Q: The target is a DUF6894 family protein from Sphingomonas: MERPPADVFFDAMPRFYIHLENGEGVLEDEVGRDCADEQAARKEAVCAGADIIADELKGGFSSVTVTLVIEDQDHVRLMQVPMTASIT

The starting nanobody, numbered sequentially, is: EVQLVESGGGLVQAGGSLRLSCAASGFTLDFYRMTWYRQAPGKEREWVAAISLTGITLYADSVKGRFTISRDNSKNTVYLQMNSLKPEDTAVYYCNVREYVGFGGYDEYWGQGTQVTVSS

Predicted starting complex, target first:
């Protein structure tokens, strides 16, 4: 079966927006990504947050907190995923 | 065109002060870490001060108490206030910005540098 246009038959994967919050503001996800479900979207968010935290720790900071905010395609907030790491 | 522009360098007598600026041109600094480095002639580039994506500041021991990093997001600019300057602070000062762009990605920018010369 050839792949049909995404907007006609097989746009079966819902789109999610995964924003980053840092206490000063929000880095909004204007593009979004298609994930199988909310659990898959959460997994994507956790991976993104972990990468940012690792980079900040490598940059010499001993404490990092970011929050991932997941919205559906109607921009309804589904969940928050606060992520923190510290080196003591 | 996207670039960082350092300014505020110059010649100053020991004990004097300078304020360096690092301004983003062609983009808005939003979700970022910023680091000042310096490089003296014949030496390796060294880390001086940094401000984290959450606003936490860190300083190299050689500059603690004399230098202050700050930022003004309304002006898209980061500053380094340098007080009690010593001849050993003579170097080209560079700003480095690590801007986070979502999904664990980042863009990295370097300025072209501004010369600070502290006369003995």
């Amino acid at each position: 079966m050839e792949r049909p246009p995404a907007d006609v038959f097989f746009d079966a994967m819902p789109r999610f927006y995964i924003h980053l919050e840092n206490g000063e503001g929000v880095l909004e996800d204007e593009v979004g990504r298609d994930c199988a479900d909310e659990q898959a979207a959460r997994k994507e968010a956790v991976c993104a947050g972990a990468d940012i935290i690792a980079d900040e720790l490598k940059g010499g900071f001993s404490s990092v907190t970011v929050t991932l905010v997941i919205e559906d395609q109607d921009h309804v907030r589904l969940m928050q995923v606060p992520m923190t790491a510290s080196i003591t | 065109e996207v670039q960082l522009v350092e300014s505020g360098g110059g010649l100053v007598q020991a004990g004097g002060s300078l304020r360096l600026s690092c301004a983003a041109s062609g983009f808005t600094l939003d979700f970022y870490r910023m680091t000042w480095y310096r490089q003296a002639p014949g030496k390796e580039r060294e880390w001086v001060a940094a401000i984290s994506l959450t606003g936490i500041t860190l300083y190299a021991d050689s500059v603690k108490g004399r230098f202050t990093i700050s930022r003004d997001n309304s002006k898209n600019t980061v500053y380094l206030q340098m007080n009690s300057l010593k001849p050993e602070d003579t170097a080209v000062y560079y700003c480095n910005v690590r801007e986070y762009v979502g999904f664990g990605g980042y863009d990295e920018y370097w300025g072209q540098g501004t010369q600070v010369t502290v006369s003995s």

A: All structures and binding effects discussed here are computed predictions, not measurements.

Q: Does p.Phe31Pro/p.Phe103Tyr leave the binder's affinity intact?

A: No, predicted affinity drops. In CDR1, Phe31 rests against target Leu20, Glu21, Asn22 and Leu27, and proline loses Glu21. In CDR3, Tyr103 keeps target Arg33, adds Ile18 and hydrogen-bonds to Asp29. Proline's smaller surface and rigid backbone may outweigh that bond, but neither mutation is isolated. The starting design remains the incumbent.

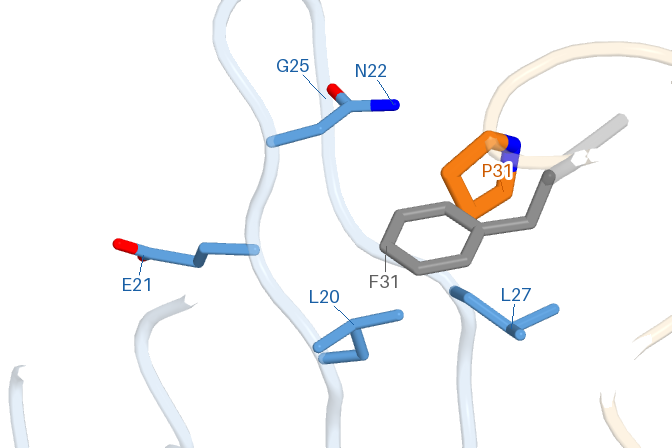
Binder p.Phe31Pro near target Leu20, Glu21, Asn22 and Leu27, with the old side chain gray, the new orange and target residues blue. Each close-up shows one of several predicted models, with close polar atoms joined by dashes; some don't hold up in repeat predictions, and the text doesn't count them.

Q: If the incumbent acquires p.Gly55Ala/p.Phe103Tyr, which way would binding move?

A: Probably nowhere; the prediction stays flat. CDR2 position 55 grazes target Glu24 either way. Tyr103 leaves target Asp29 and Arg33 to skim Glu44 and Asp51, suggesting it has no fixed berth. Neither mutation is kept.

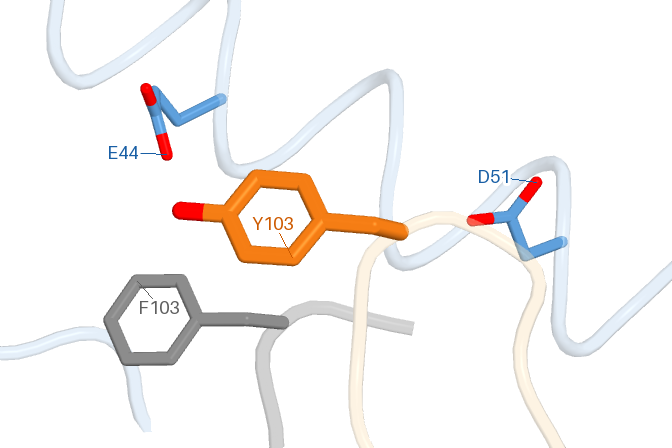
Binder p.Phe103Tyr near target Glu44 and Asp51, with the old binder overlaid on the new pose.

Q: Does the p.Asp30Ser mutant represent an improvement?

A: No; predicted binding is neither better nor worse. Neither side chain at this CDR1 position holds a lasting contact, though binder Ile56 gains one with target Ser63. The incumbent stands.

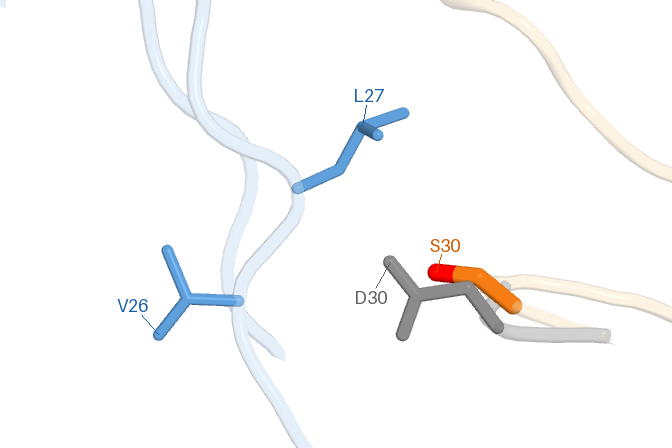
Binder p.Asp30Ser near target Val26 and Leu27.

Q: Is this binder improved by p.Ser52Ala/p.Leu53Val?

A: It appears not; predicted binding worsens sharply. In the incumbent's CDR2, Ser52 lies against target Phe61, while Leu53 leans on target Glu56 and hydrogen-bonds through its backbone to Asn22 and Glu56. The mutant has no reliable placement, so either the lost hydroxyl or the shorter, branched valine could be responsible.

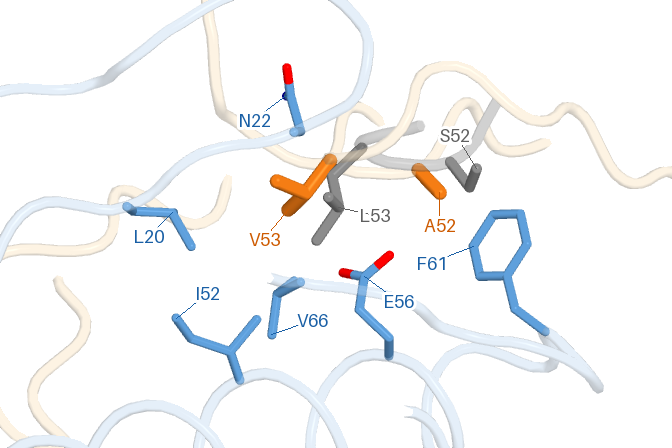
Binder p.Ser52Ala/p.Leu53Val near target Asn22, Glu56 and Phe61.

Q: Does p.Leu53Arg leave affinity intact?

A: No, predicted affinity falls steeply, and the complex cannot be modelled with confidence. Arginine might seem a partner for target Glu56, but a long, charged side chain probably fits poorly where leucine sits.

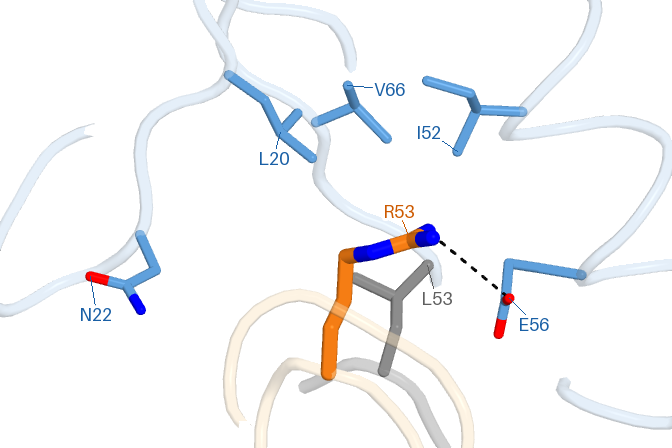
Binder p.Leu53Arg near target Leu20, Asn22, Ile52, Glu56 and Val66.

Q: Suppose the incumbent acquires p.Ile56Ser. Where does binding go?

A: Most likely it stays level. Serine at this CDR2 position still meets target Phe61, so isoleucine's bulk seems dispensable.

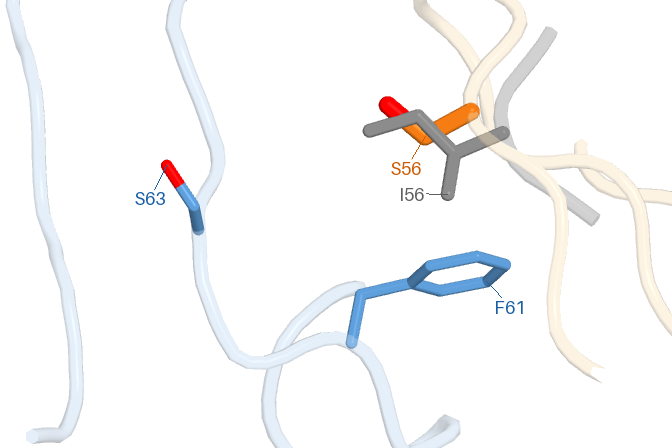
Binder p.Ile56Ser near target Phe61 and Ser63.

Q: Is p.Ile56Val an improvement?

A: No; predicted binding is about the same. Valine also keeps the contact with target Phe61, again suggesting a tolerant position. The incumbent retains Ile56.

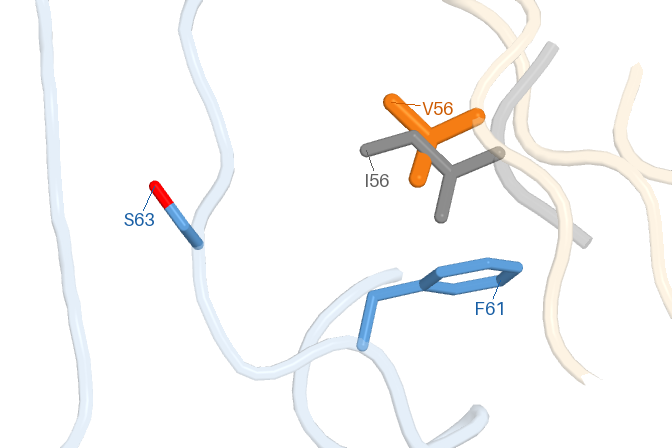
Binder p.Ile56Val near target Phe61 and Ser63.

Q: Is the binder improved by p.Asp30Ser/p.Tyr106Phe?

A: It appears so in the predictions, and this mutant becomes the incumbent. Ser30 still lacks a stable partner, and CDR3 position 106 only brushes target Asp55, with or without its hydroxyl. Since p.Asp30Ser alone is neutral, Phe106 or the combination probably matters, but the contacts do not show why.

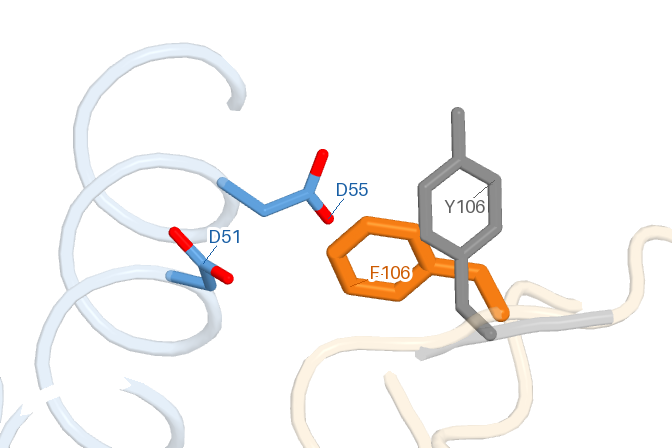
Binder p.Tyr106Phe near target Asp51 and Asp55.

Q: Does affinity survive p.Leu53Thr/p.Tyr100Ile?

A: No, predicted affinity drops heavily, and no dependable arrangement emerges. The incumbent's Tyr100, in CDR3, lies along target Ile52, Asp55 and Glu56, hydrogen-bonding to both acids. Isoleucine has neither ring nor hydroxyl, and threonine shortens Leu53's nonpolar reach. Either could hurt.

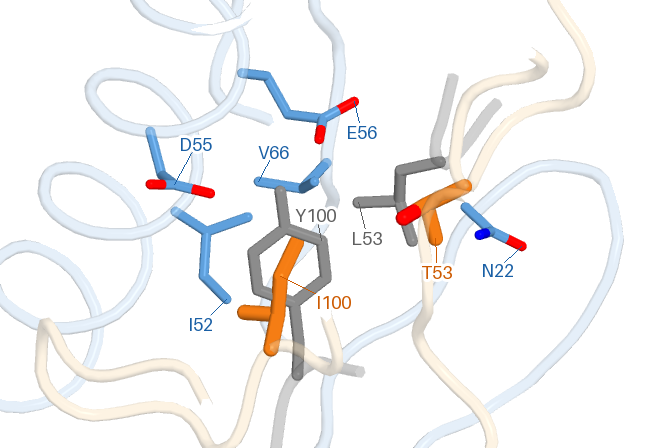
Binder p.Leu53Thr/p.Tyr100Ile, overlaid on the earlier pose, near target Asn22, Ile52, Asp55 and Glu56.

Q: Which way would binding move with p.Glu99Lys/p.Val101Thr?

A: Upward, most likely, making this the new incumbent. Neither new CDR3 residue holds the target, and Val101's faint touch on target Leu27 disappears. Instead the interface shifts: binder Ser30 gains a backbone hydrogen bond to target Asn22, binder Tyr32 meets Leu27, and binder Tyr100 reaches Ala48. Binder Phe31 gives up target Leu20 and Glu21, and binder Leu53 loses its backbone bond to Glu56. Lysine may suit this acidic surface better than glutamate, though neither mutation can be credited alone.

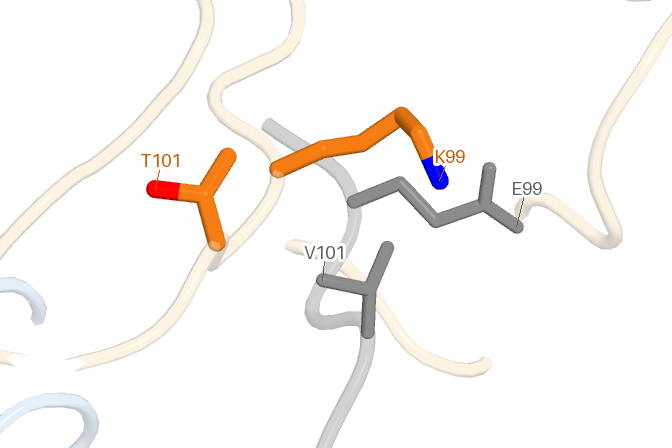
Binder p.Glu99Lys/p.Val101Thr, with the old binder overlaid on the new pose and no target residue close enough to draw.

Q: Does p.Phe103Ala represent an improvement?

A: Yes, a predicted improvement, and it is carried forward. By now Phe103 merely grazes target Asp51, as does alanine. Shedding an underused hydrophobic ring beside an acid may help, but the contacts leave the gain unexplained.

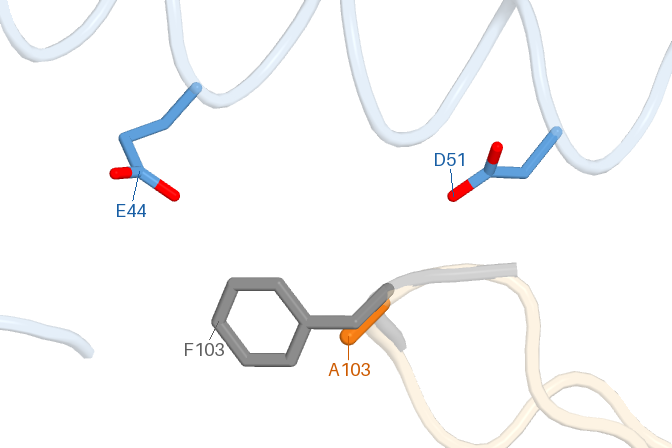
Binder p.Phe103Ala near target Glu44 and Asp51.

Q: Is the binder improved by p.Ser52Val?

A: It appears not; predicted binding is far weaker, with no trustworthy docking. This mutation isolates position 52 and suggests that a branched, nonpolar group cannot replace serine beside target Phe61.

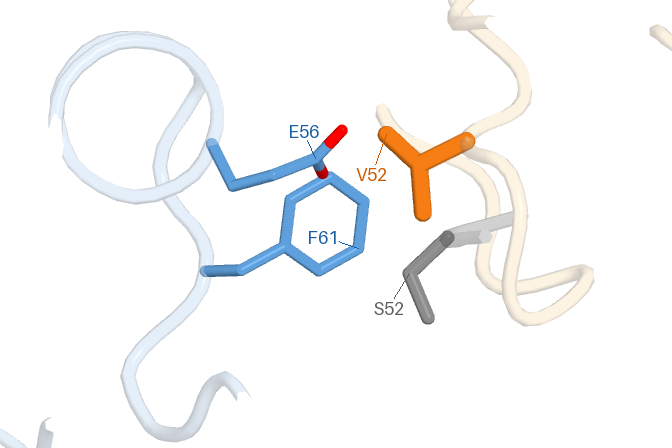
Binder p.Ser52Val near target Glu56 and Phe61.

Q: Does p.Arg33Thr leave affinity intact?

A: No, predicted affinity plunges. Arg33 in CDR1 forms salt bridges with target Asp55 and Glu56, hydrogen-bonds to Asp55's backbone and lies against Phe61. Threonine manages a hydrogen bond to Glu56 and keeps Phe61, while binder Phe31 regains target Leu20. That apparently cannot replace a positive charge reaching both acids.

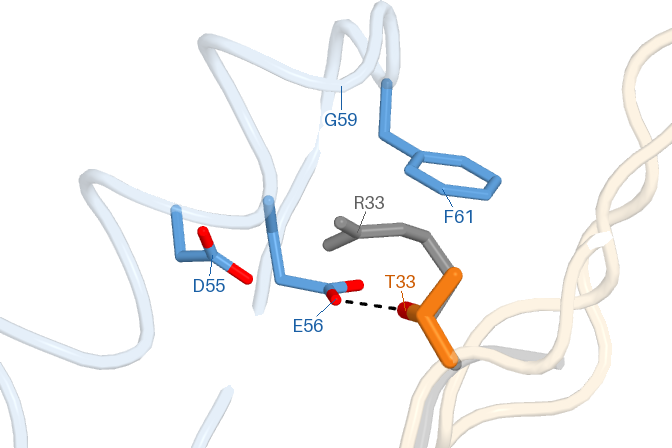
Binder p.Arg33Thr near target Asp55, Glu56 and Phe61.

Q: If the incumbent acquires p.Ser52Asp/p.Tyr100Phe, how would binding respond?

A: It would most likely fall a long way. Asp52 still meets target Phe61 but brings negative charge close to Glu56. Tyr100 now contacts target Ala48, Asp51 and Ile52 and hydrogen-bonds to Asp51; phenylalanine retains only Ile52. Repulsion and the missing hydroxyl may both contribute, despite new contacts from binder Phe31 to target Leu20 and binder Phe106 to target Asp51.

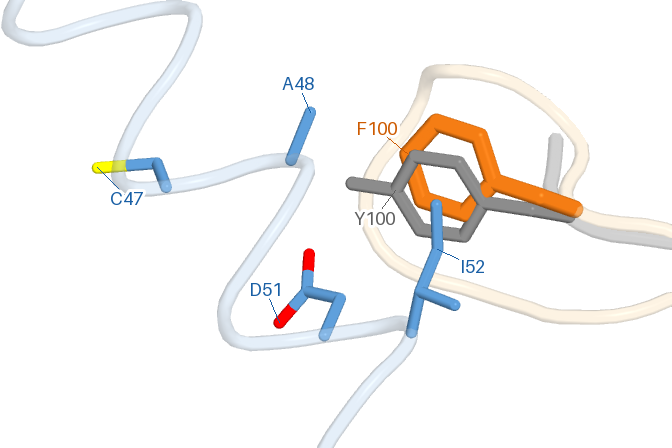
Binder p.Tyr100Phe near target Ala48, Asp51 and Ile52.

Q: Is the p.Thr57Lys mutant an improvement?

A: No; predicted binding is essentially unchanged. Both residues at this CDR2 position only skim target Phe61, and the added charge finds no partner. Thr57 stays.

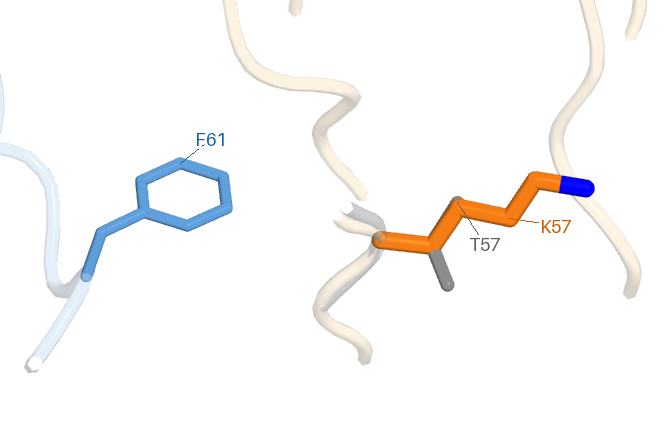
Binder p.Thr57Lys near target Phe61.

Q: Is the binder improved by p.Phe31Ile?

A: It appears not; predicted binding worsens greatly. Phe31 now covers target Asn22, Gly25, Val26 and Leu27. Isoleucine misses Gly25, and binder framework Asn73 loses its hydrogen bond to target Glu24. Binder Leu53 gains target Val66 and binder Phe106 gains target Asp51, but this loop seems to prefer a flat ring.

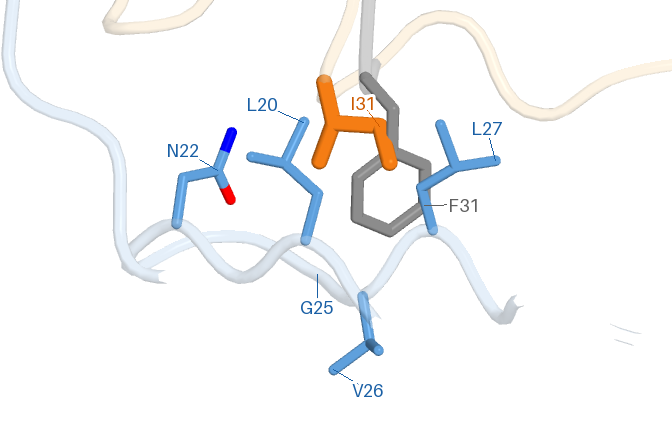
Binder p.Phe31Ile near target Asn22, Gly25, Val26 and Leu27.

Q: Does p.Arg33Tyr/p.Ser52Tyr preserve affinity?

A: No, predicted affinity drops drastically, and the binder's placement becomes uncertain. Tyrosine cannot form Arg33's salt bridges, and two new rings may crowd target Phe61. Their effects cannot be separated.

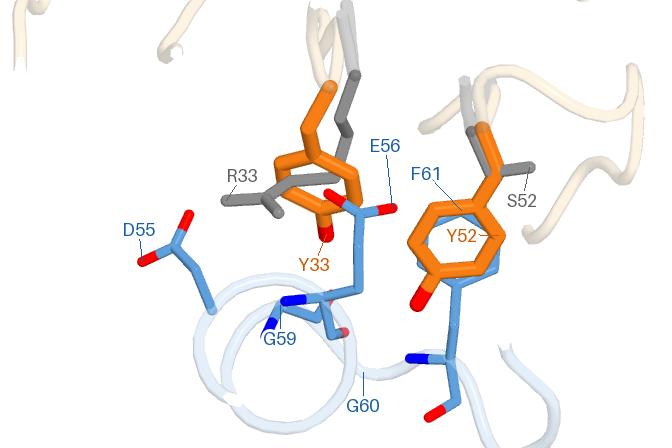
Binder p.Arg33Tyr/p.Ser52Tyr, overlaid on the earlier pose, near target Asp55, Glu56 and Phe61.

Q: Which direction would binding take with p.Phe31Met/p.Thr54His?

A: Steeply downward, most likely. Met31 keeps the ring's partners and adds target Leu20. In CDR2, Thr54 just brushes target Thr65, whereas histidine contacts Val64 and Thr65 and hydrogen-bonds to the latter's backbone. Binder Phe106 also gains target Asp51. These added contacts do not explain the loss; the missing aromatic ring might, but histidine could also contribute.

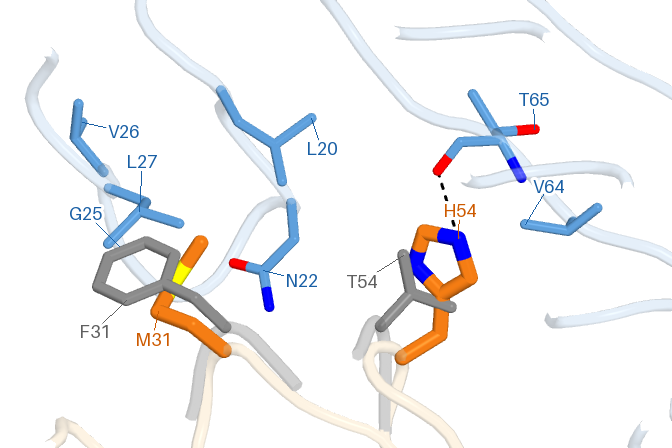
Binder p.Phe31Met/p.Thr54His near target Leu20, Asn22, Leu27, Val64 and Thr65.

Q: Does p.Ile51Tyr/p.Ser52Asn represent an improvement?

A: No, a predicted regression. In CDR2, Tyr51 loses isoleucine's light touch on target Phe61. Asn52 keeps Phe61 and hydrogen-bonds to target Glu56, but binder Arg33 no longer nestles against that glutamate. Asparagine may intrude on the arginine, though the bulky tyrosine could also be responsible.

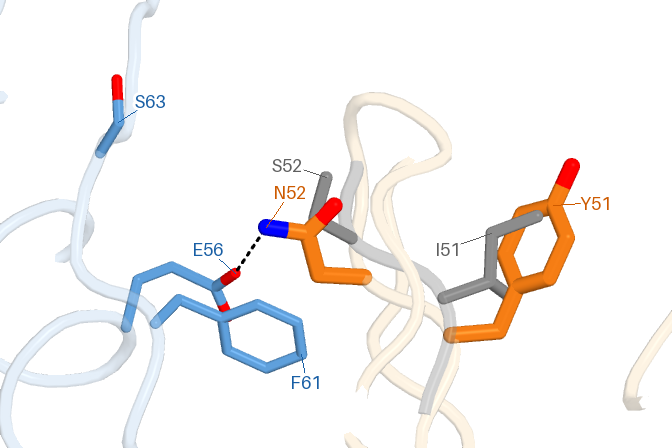
Binder p.Ile51Tyr/p.Ser52Asn near target Glu56, Phe61 and Ser63.

Q: Which design is best overall?

A: The one carrying p.Asp30Ser/p.Glu99Lys/p.Val101Thr/p.Phe103Ala/p.Tyr106Phe, with a confidently modelled interface and far better predicted binding than the start: EVQLVESGGGLVQAGGSLRLSCAASGFTLSFYRMTWYRQAPGKEREWVAAISLTGITLYADSVKGRFTISRDNSKNTVYLQMNSLKPEDTAVYYCNVRKYTGAGGFDEYWGQGTQVTVSS

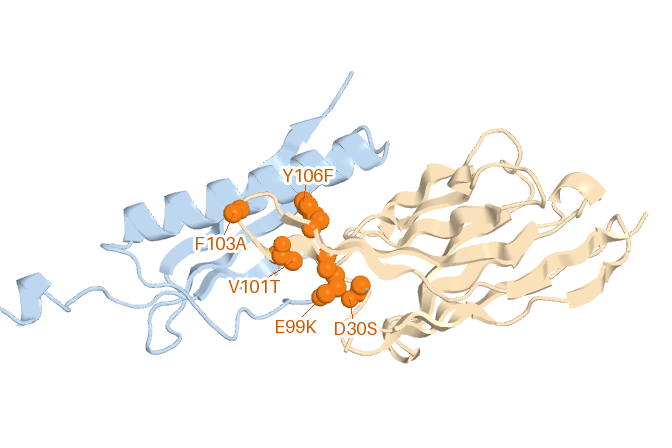
The final complex, with the target pale blue, the binder pale orange and side chains differing from the start as orange spheres.

Q: What does this target want from a binder?

A: The predictions favor positive charge and hydrogen-bond donors facing its acidic helix. Binder Arg33 pairs with target Asp55 and Glu56, binder Arg98 pairs with Asp55, and binder Tyr100 lays its ring along the helix and bonds to Asp51, as does the backbone of binder Gly104.

At the target's Asn22 to Leu27 loop, they favor aromatic Phe31 on the binder, flanked by Ser30 and Tyr32, while framework Arg71 and Asn73 hold target Glu24. Binder Ala50, Ser52, Ile56 and Leu58 surround target Phe61. Small, polar Ser52 and nonpolar Leu53 are best left alone, since every mutant altering either fares worse, whereas positions 56 and 57 tolerate the changes tried.

The predicted gains come from peripheral positions, chiefly in CDR3, including a reversed charge and a trimmed ring. The things to avoid are losing Arg33's charge or Phe31's ring, crowding position 52, placing an acid beside target Glu56, and assuming that more contacts mean a better design.